The surface this binder covered was a long, mostly helical stretch of a bacterial winged helix-turn-helix transcriptional regulator. Leucines, phenylalanines and other nonpolar side chains ran along it, bordered by arginines, aspartates and a lysine. The binder, a 69-residue miniprotein, laid its first two helices against the target's C-terminal region and its third across a neighbouring hydrophobic patch.

Target sequence: MRPNDVFQALAHPARRAILVLLRNGEMPAGRLAEPFKVSFAAISQHLKILKESDLVSERREGRQRIYRLQPKPLREVASWIDEFETFFNARLDALADHLDRKHGRVR

Starting binder sequence: MNFAEAKAMRARVEALAAKLAASMNSQSEEDKRKDQEYSTGKTAALESPFLFVMELVFGILDEEARRNQ

Predicted starting complex, target first:
């Protein structure tokens, strides 16, 4: 899995919200669908995308599908973000200096 | 980067964006050009989904680290 594939999987706000729900433990698909005002089919499609990206795992327990967050792909993305951090902070520093100059403040 | 730093970076981005928006009603042609440059360059790098993904990633990893203690 490439880091860009993980980022693409998390670009959709619904998929981010699903991971937020899973931070505290595994959940059946029905419980994950409750906070959303969309069809269960739409949530199932999001879960499929997350599973294909290895961000969640699925197991069957009786008649239910249980989803659990998998942190390994997130560690890979975190490393990529760390490499970006220096560039991003330099750009924020330059913006801050620009705005401070306009308002007569020390850089 | 850790979760506290990710939250601080998002908060900093929001504060700077607000300051930029408030100052774009000025004044000199140089300031207008720099405001445009920062808006186009910084806005593209500061897209809402990217910041939310960053904070989510580091928040989840922070929670994982606490559970493993």
């Amino acid at each position: 899995m490439r880091p860009n594939d993980v980022f693409q999987a998390l670009a959709h706000p619904a998929r981010r919200a699903i991971l937020v729900l899973l931070r505290n433990g595994e959940m059946p698909a029905g419980r994950l669908a409750e906070p959303f005002k969309v069809s269960f089919a739409a949530i199932s499609q999001h879960l499929k995308i997350l599973k294909e990206s290895d961000l969640v795992s699925e197991r069957r327990e009786g008649r239910q599908r249980i989803y659990r967050l998998q942190p390994k792909p997130l560690r890979e993305v975190a490393s990529w973000i760390d490499e970006f951090e220096t560039f991003f902070n330099a750009r924020l520093d330059a913006l801050a200096d620009h705005l401070d100059r306009k308002h007569g403040r020390v850089r | 980067m850790n979760f506290a730093e990710a939250k601080a970076m998002r908060a900093r981005v929001e504060a700077l964006a607000a300051k930029l928006a408030a100052s774009m009603n000025s004044q000199s042609e140089e300031d207008k050009r720099k405001d445009q440059e920062y808006s186009t360059g910084k806005t593209a790098a500061l897209e809402s989904p990217f910041l939310f993904v960053m904070e989510l990633v580091f928040g989840i990893l922070d929670e994982e680290a606490r559970r493993n203690q």

All structures and changes in binding described here were computed, not measured in the lab. Each trial made one or two substitutions in the incumbent, the best design up to that point.

## Trial 1: Ala45 and Phe58

The first variant had leucine in place of Ala45 and lysine in place of Phe58. The alanine had touched target Phe88, and the phenylalanine had rested on target Ala78 and Ile81. According to the structural model, the pair left binding essentially unaffected, and the starting design stayed.

Leu45 still met target Phe88, while Lys58 traded the ring's packing for a salt bridge to target Asp82. Gains and losses may have cancelled.

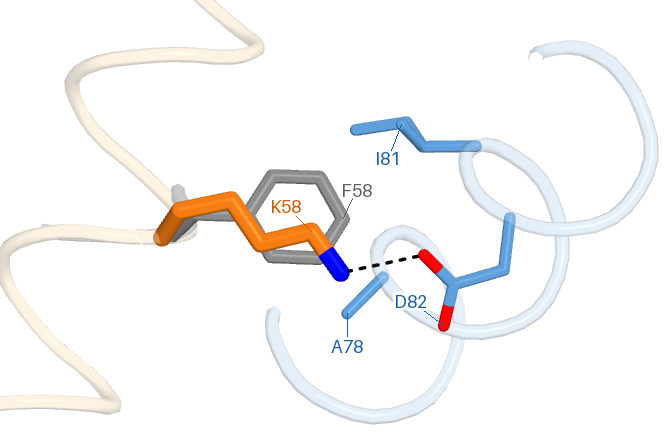
Lysine in place of binder Phe58, with the old side chain in gray, the new one in orange, and target Ala78, Ile81 and Asp82 in blue. In every panel, a dashed line is a polar contact in that particular model; a bond that most other predictions lack is treated as absent in the text.

## Trial 2: Phe50 and Glu63

Next came arginine in place of Phe50, which lay against target Trp80, and glutamine in place of Glu63, which formed a salt bridge with target Arg23. With the incumbent as the baseline, predicted affinity fell sharply.

The variant could not be placed reliably on the target. Putting a charge among nonpolar residues and neutralizing a salt bridge were both plausible costs.

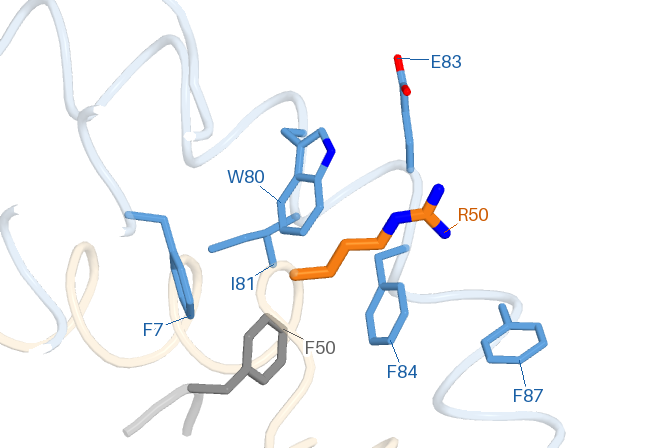
Arginine in place of binder Phe50, overlaid on the incumbent's pose near target Phe7, Trp80, Ile81 and Phe84.

## Trial 3: Met9 and Glu63

This trial put lysine in place of Met9, a neighbour of target Phe88, and aspartate in place of Glu63, the partner of target Arg23. Introduced into this binder, the pair was a setback for predicted binding.

No dependable pose emerged. Lysine may have suited the aromatic ring less well than methionine, or the shorter aspartate may have struggled to reach the arginine.

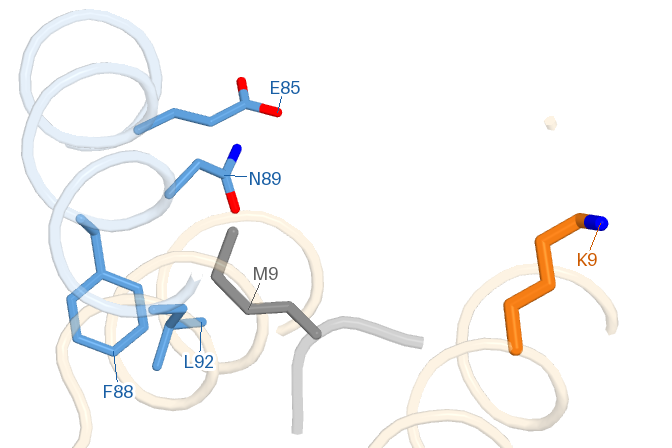
Lysine in place of binder Met9, overlaid on the incumbent's pose near target Glu85, Phe88 and Leu92.

## Trial 4: Leu16 and Asp35

The binder received arginine in place of Leu16 and glutamate in place of Asp35. The leucine had nestled among target Leu92, Leu95 and Ala96, while the aspartate had hydrogen-bonded to target His98 and paired with target Lys102. In the model, these substitutions greatly decreased binding.

The new contacts were uncertain. Arginine was probably a poor fit for that nonpolar niche, and glutamate's extra carbon could have misaligned the polar contacts.

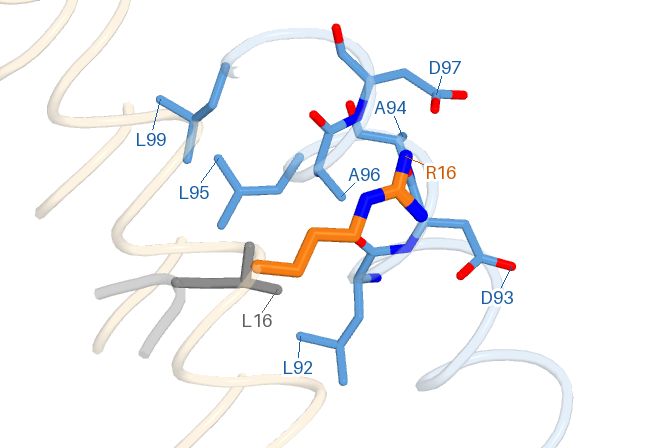
Arginine in place of binder Leu16, overlaid on the incumbent's pose near target Leu92, Leu95 and Ala96.

## Trial 5: Phe58 and Ile60

The third helix took isoleucine in place of Phe58, which covered target Ala78 and Ile81, and aspartate in place of Ile60, which sat against target Arg23, Leu69 and Leu74. Relative to the incumbent, expected affinity was far lower.

The model found no convincing arrangement. Burying a carboxylate beside leucines is generally costly, which made Asp60 a natural suspect, although its effect was not isolated.

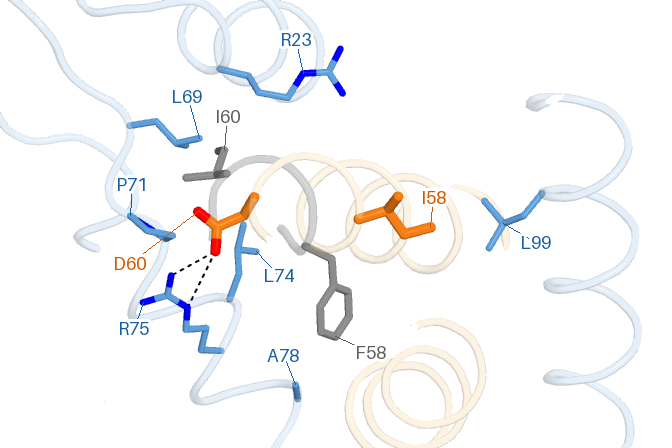
Aspartate in place of binder Ile60 and isoleucine in place of Phe58, with target Arg23, Leu69, Leu74 and Ala78.

## Trial 6: Arg12 and Asp35

Here the substitutions were serine in place of Arg12 and alanine in place of Asp35. The arginine had lain along target Leu92 and paired with target Asp93, and the aspartate had engaged target His98 and Lys102. Together they were a major setback for modelled binding.

The pose was unresolved, but neither small replacement could form a salt bridge, so the binder had probably lost anchors on both of its first two helices.

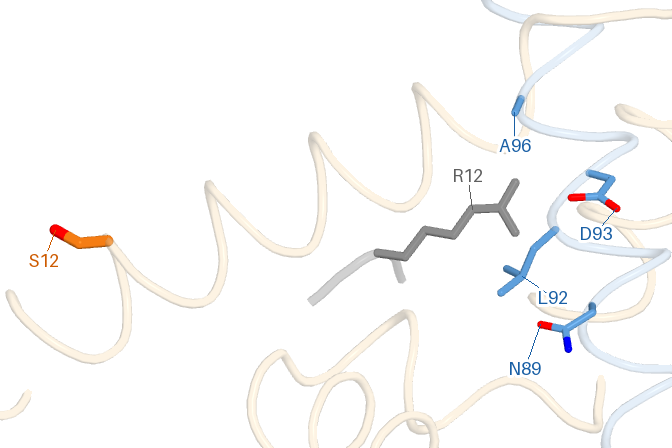
Serine in place of binder Arg12, overlaid on the incumbent's pose near target Leu92 and Asp93.

## Trial 7: Glu64 and Arg67

This variant carried arginine in place of Glu64 and proline in place of Arg67. The glutamate had touched target Pro71 and paired with target Arg75, whereas Arg67 only grazed target Arg23. The structural model indicated decreased binding.

It offered no trustworthy contacts to inspect. The new arginine may have been repelled by target Arg75, and proline, which lacks a backbone amide hydrogen, may have frayed the binder's helix.

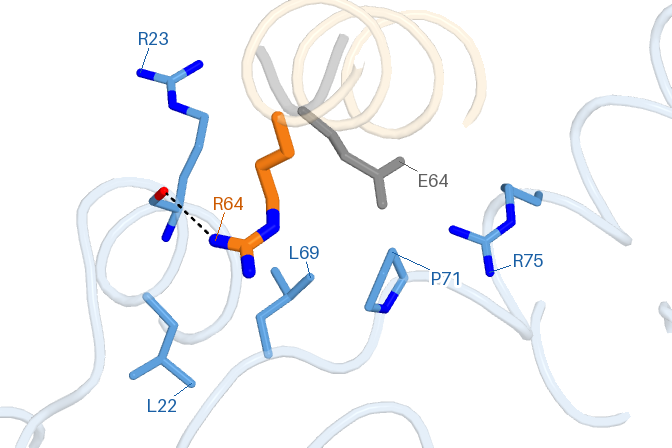
Arginine in place of binder Glu64, with target Arg23, Pro71 and Arg75.

## Trial 8: Glu64

A single substitution, isoleucine in place of Glu64, changed the same residue beside target Pro71 and Arg75. Predicted affinity stayed near the incumbent's baseline, and the change was not kept.

Isoleucine retained the proline contact without the salt bridge, and binder Arg67 gained a hydrogen bond to target Asn24. The bridge therefore seemed dispensable, or at least replaceable.

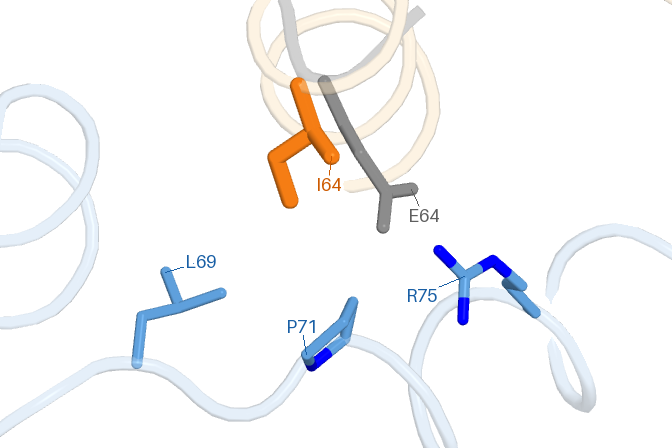
Isoleucine in place of binder Glu64, with target Leu69, Pro71 and Arg75.

## Trial 9: Leu20 and Leu46

The next pair was alanine in place of Leu20, which brushed target Leu95 and Leu99, and glutamine in place of Leu46, which leaned on target Phe88. In this binder, the change was neutral for predicted binding, so the incumbent remained.

Ala20 settled against target Leu99, Gln46 made no lasting contact, and binder Lys19 gained a salt bridge to target Asp100. Neither of the replaced leucines appeared essential.

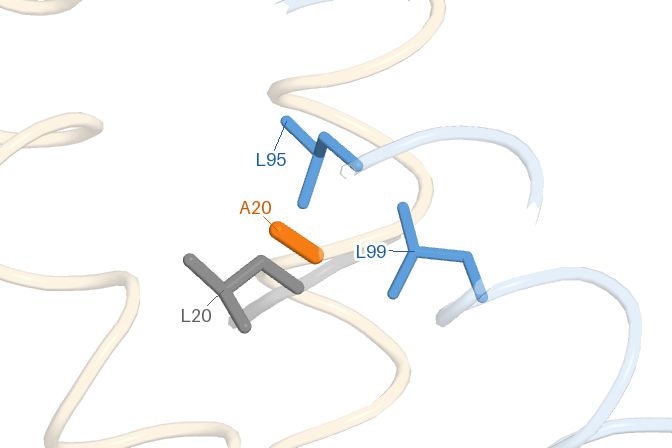
Alanine in place of binder Leu20, with target Leu95 and Leu99.

## Trial 10: Ala45 and Phe58

This time the binder had glycine in place of Ala45, next to target Phe88, and methionine in place of Phe58, over target Ala78 and Ile81. According to the model, binding decreased.

The variant's placement was uncertain. Since lysine had been tolerated at position 58 alongside Leu45, glycine's tendency to loosen helices was a reasonable explanation, though methionine could have contributed.

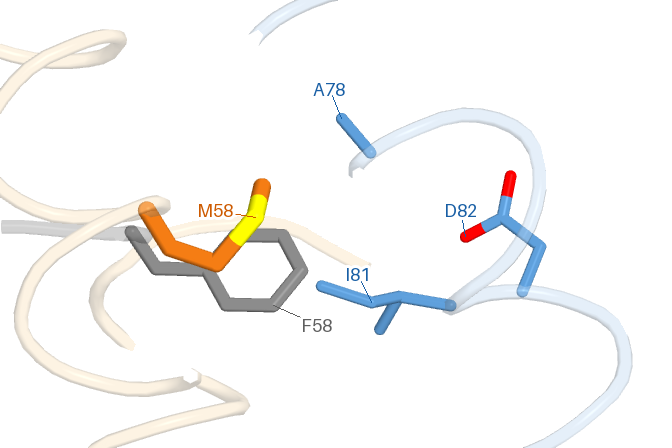
Methionine in place of binder Phe58, with target Ala78, Ile81 and Asp82.

## Trial 11: Met1 and Asp35

Serine went in place of both Met1 and Asp35. The methionine had touched target Glu85 and made a backbone hydrogen bond to target Asp82, while the aspartate had held target His98 and Lys102. Against the incumbent, computed affinity dropped steeply.

Again there was no reliable pose. Every variant that altered binder Asp35 had fared much worse, suggesting that its charge and length mattered, but each had also carried a second substitution.

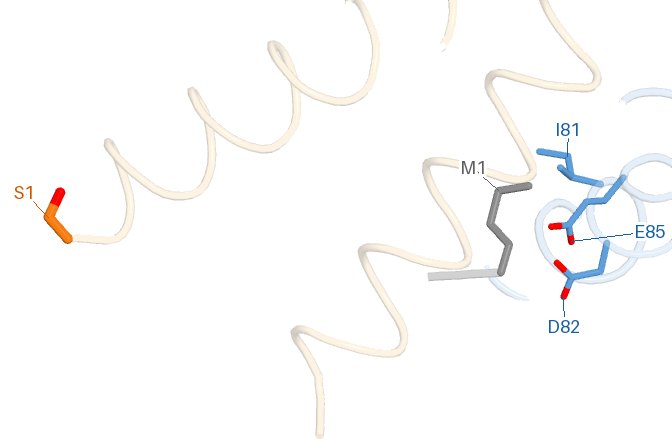
Serine in place of binder Met1, overlaid on the incumbent's pose near target Ile81, Asp82 and Glu85.

## Trial 12: Ser28

The loop between the binder's first two helices took aspartate in place of Ser28, which had no consistent contact with the target. The substitution was an improvement for predicted binding, and this variant became the incumbent.

Asp28 itself only skimmed target Arg105, but nearby binder Asp31 gained a salt bridge to that arginine. Extra negative charge probably complemented the target's basic C-terminal end.

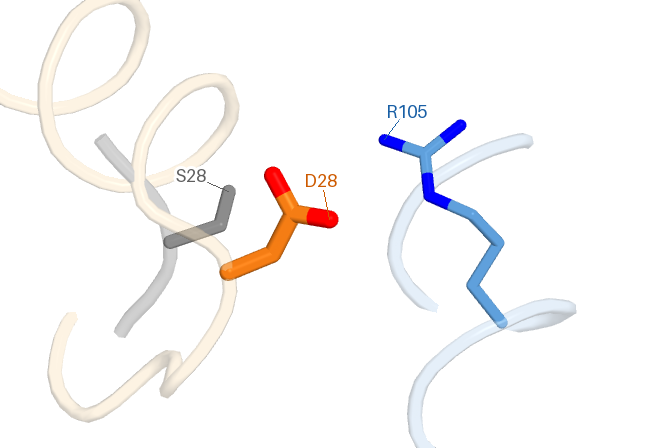
Aspartate in place of binder Ser28, with target Arg105.

## Trial 13: Lys19 and Phe52

The Asp28 design received arginine in place of Lys19 and aspartate in place of Phe52. The lysine had touched target Leu99 and paired with target Asp100. The phenylalanine, against target Arg16 at the start, had no steady partner in this incumbent. The model predicted increased binding, and both substitutions were carried forward.

Arg19 kept the lysine's contacts, Asp52 formed a salt bridge with target Arg16, and binder Phe50 picked up target Ile81. The new charge pair was an appealing explanation, though neither substitution was tested alone.

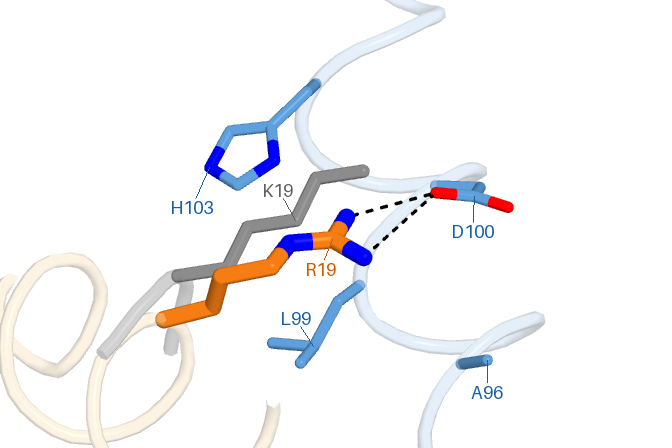
Arginine in place of binder Lys19, with target Ala96, Leu99, Asp100 and His103.

## Trial 14: Arg12

The only change was isoleucine in place of Arg12, the residue spanning target Leu92 and Asp93. With the updated incumbent as the baseline, it lowered predicted affinity severely and was discarded.

No pose could be trusted, but here the loss belonged to one position. Arginine probably served by offering both a nonpolar stem to the leucine and a charged tip to the aspartate, a combination that neither isoleucine nor the earlier serine could supply.

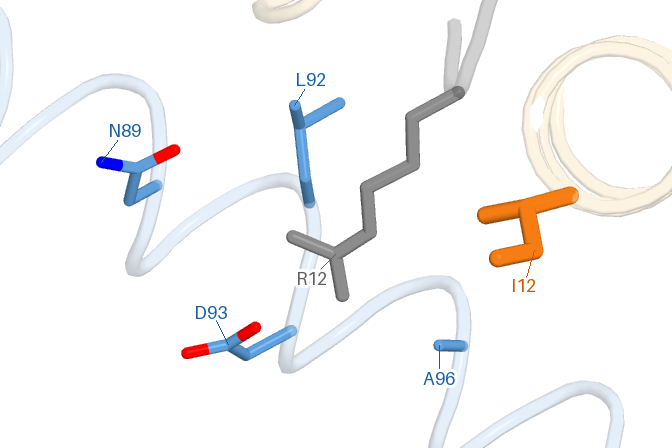
Isoleucine in place of binder Arg12, overlaid on the incumbent's pose near target Leu92 and Asp93.

## Trial 15: Val13 and Lys42

This trial combined threonine in place of Val13, which touched target Leu92, with isoleucine in place of Lys42. The lysine had begun beside target Arg91 and Leu95 but no longer held a stable contact. The pair was a large improvement for modelled binding and gave the new incumbent.

Thr13 stayed on target Leu92, and Ile42 lightly touched target Leu92 and Leu95. Elsewhere, binder Met9 gained contact with target Glu85, binder Phe50 reached target Phe84, and binder Ser26 regained a hydrogen bond to target Lys102. Removing a positive charge near leucines and an arginine may have helped, but these modest contacts did not fully explain the gain or show which substitution drove it.

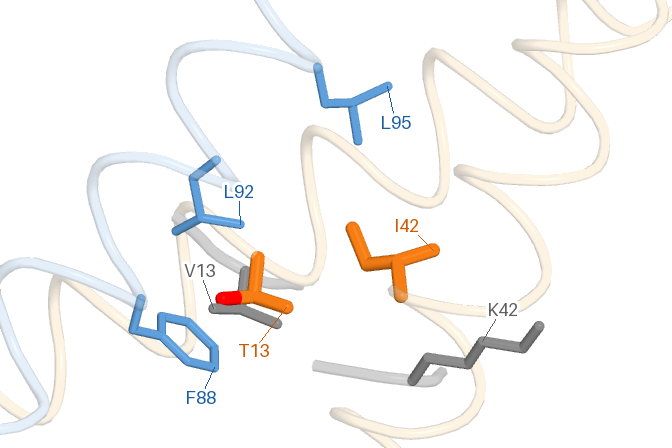
Threonine in place of binder Val13 and isoleucine in place of Lys42, with target Phe88, Leu92 and Leu95.

## Trial 16: Asp52 and Val53

Two side chains each grew by a carbon, with glutamate in place of Asp52, the partner of target Arg16, and isoleucine in place of Val53, which rested on target Phe7 and Leu10. According to the structural model, binding was about the same, and the incumbent stood.

Glu52 preserved the salt bridge and Ile53 kept the same neighbours, suggesting some freedom in size when the chemistry was conserved.

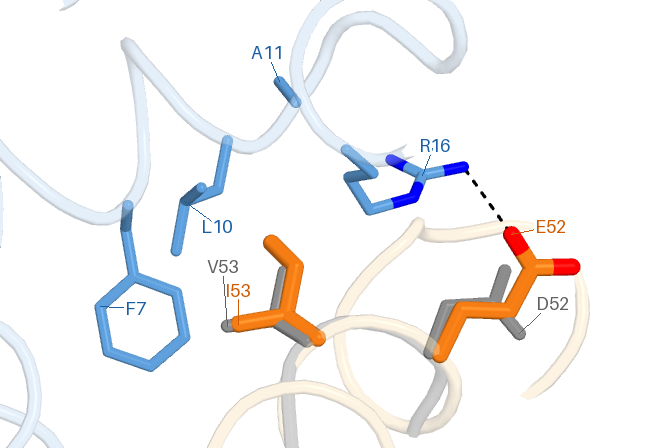
Isoleucine in place of binder Val53 and glutamate in place of Asp52, with target Phe7, Leu10, Ala11 and Arg16.

## What this target wanted from a binder

The best design came from trial 15 and was predicted to bind far better than the start, with a confidently modelled interface. It carried Thr13, Arg19, Asp28, Ile42 and Asp52.

Final binder sequence: MNFAEAKAMRARTEALAARLAASMNSQDEEDKRKDQEYSTGITAALESPFLDVMELVFGILDEEARRNQ

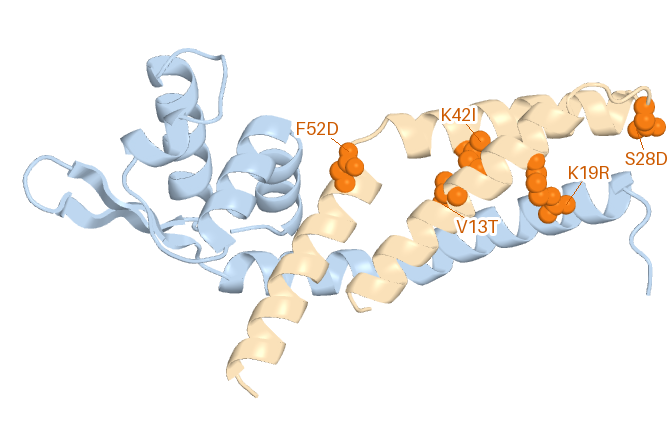
The whole final complex, with the target in pale blue, the binder in pale orange and the side chains that differ from the start as orange spheres.

The predictions favored a nonpolar centre. Binder Leu16 and Tyr38 covered the region around target Leu95, binder Phe50 met target Phe7, Ile81, Phe84 and Phe88, and binder Val57, Ile60 and Leu61 surrounded target Leu74. Threonine at binder position 13 and isoleucine at 42 were favored as a pair.

Around that centre, they favored complementary charges. The clearest case was binder Arg12 opposite target Asp93, and an aspartate at binder position 28, near target Arg105, also helped on its own. With less direct support, they favored aspartate at 35 facing target His98 and Lys102, either acidic residue at 52 facing target Arg16, a basic residue at 19 facing target Asp100, and glutamate at 63 facing target Arg23. Binder positions 20, 45, 46, 53, 58 and 64 each tolerated at least one replacement.

The predictions argued most directly against replacing binder Arg12. They also disfavored variants with a charge at binder positions 9, 16, 50 or 60, a substitute for Asp35, an arginine facing target Arg75, or a new glycine or proline within a helix, although each of those warnings came from paired substitutions.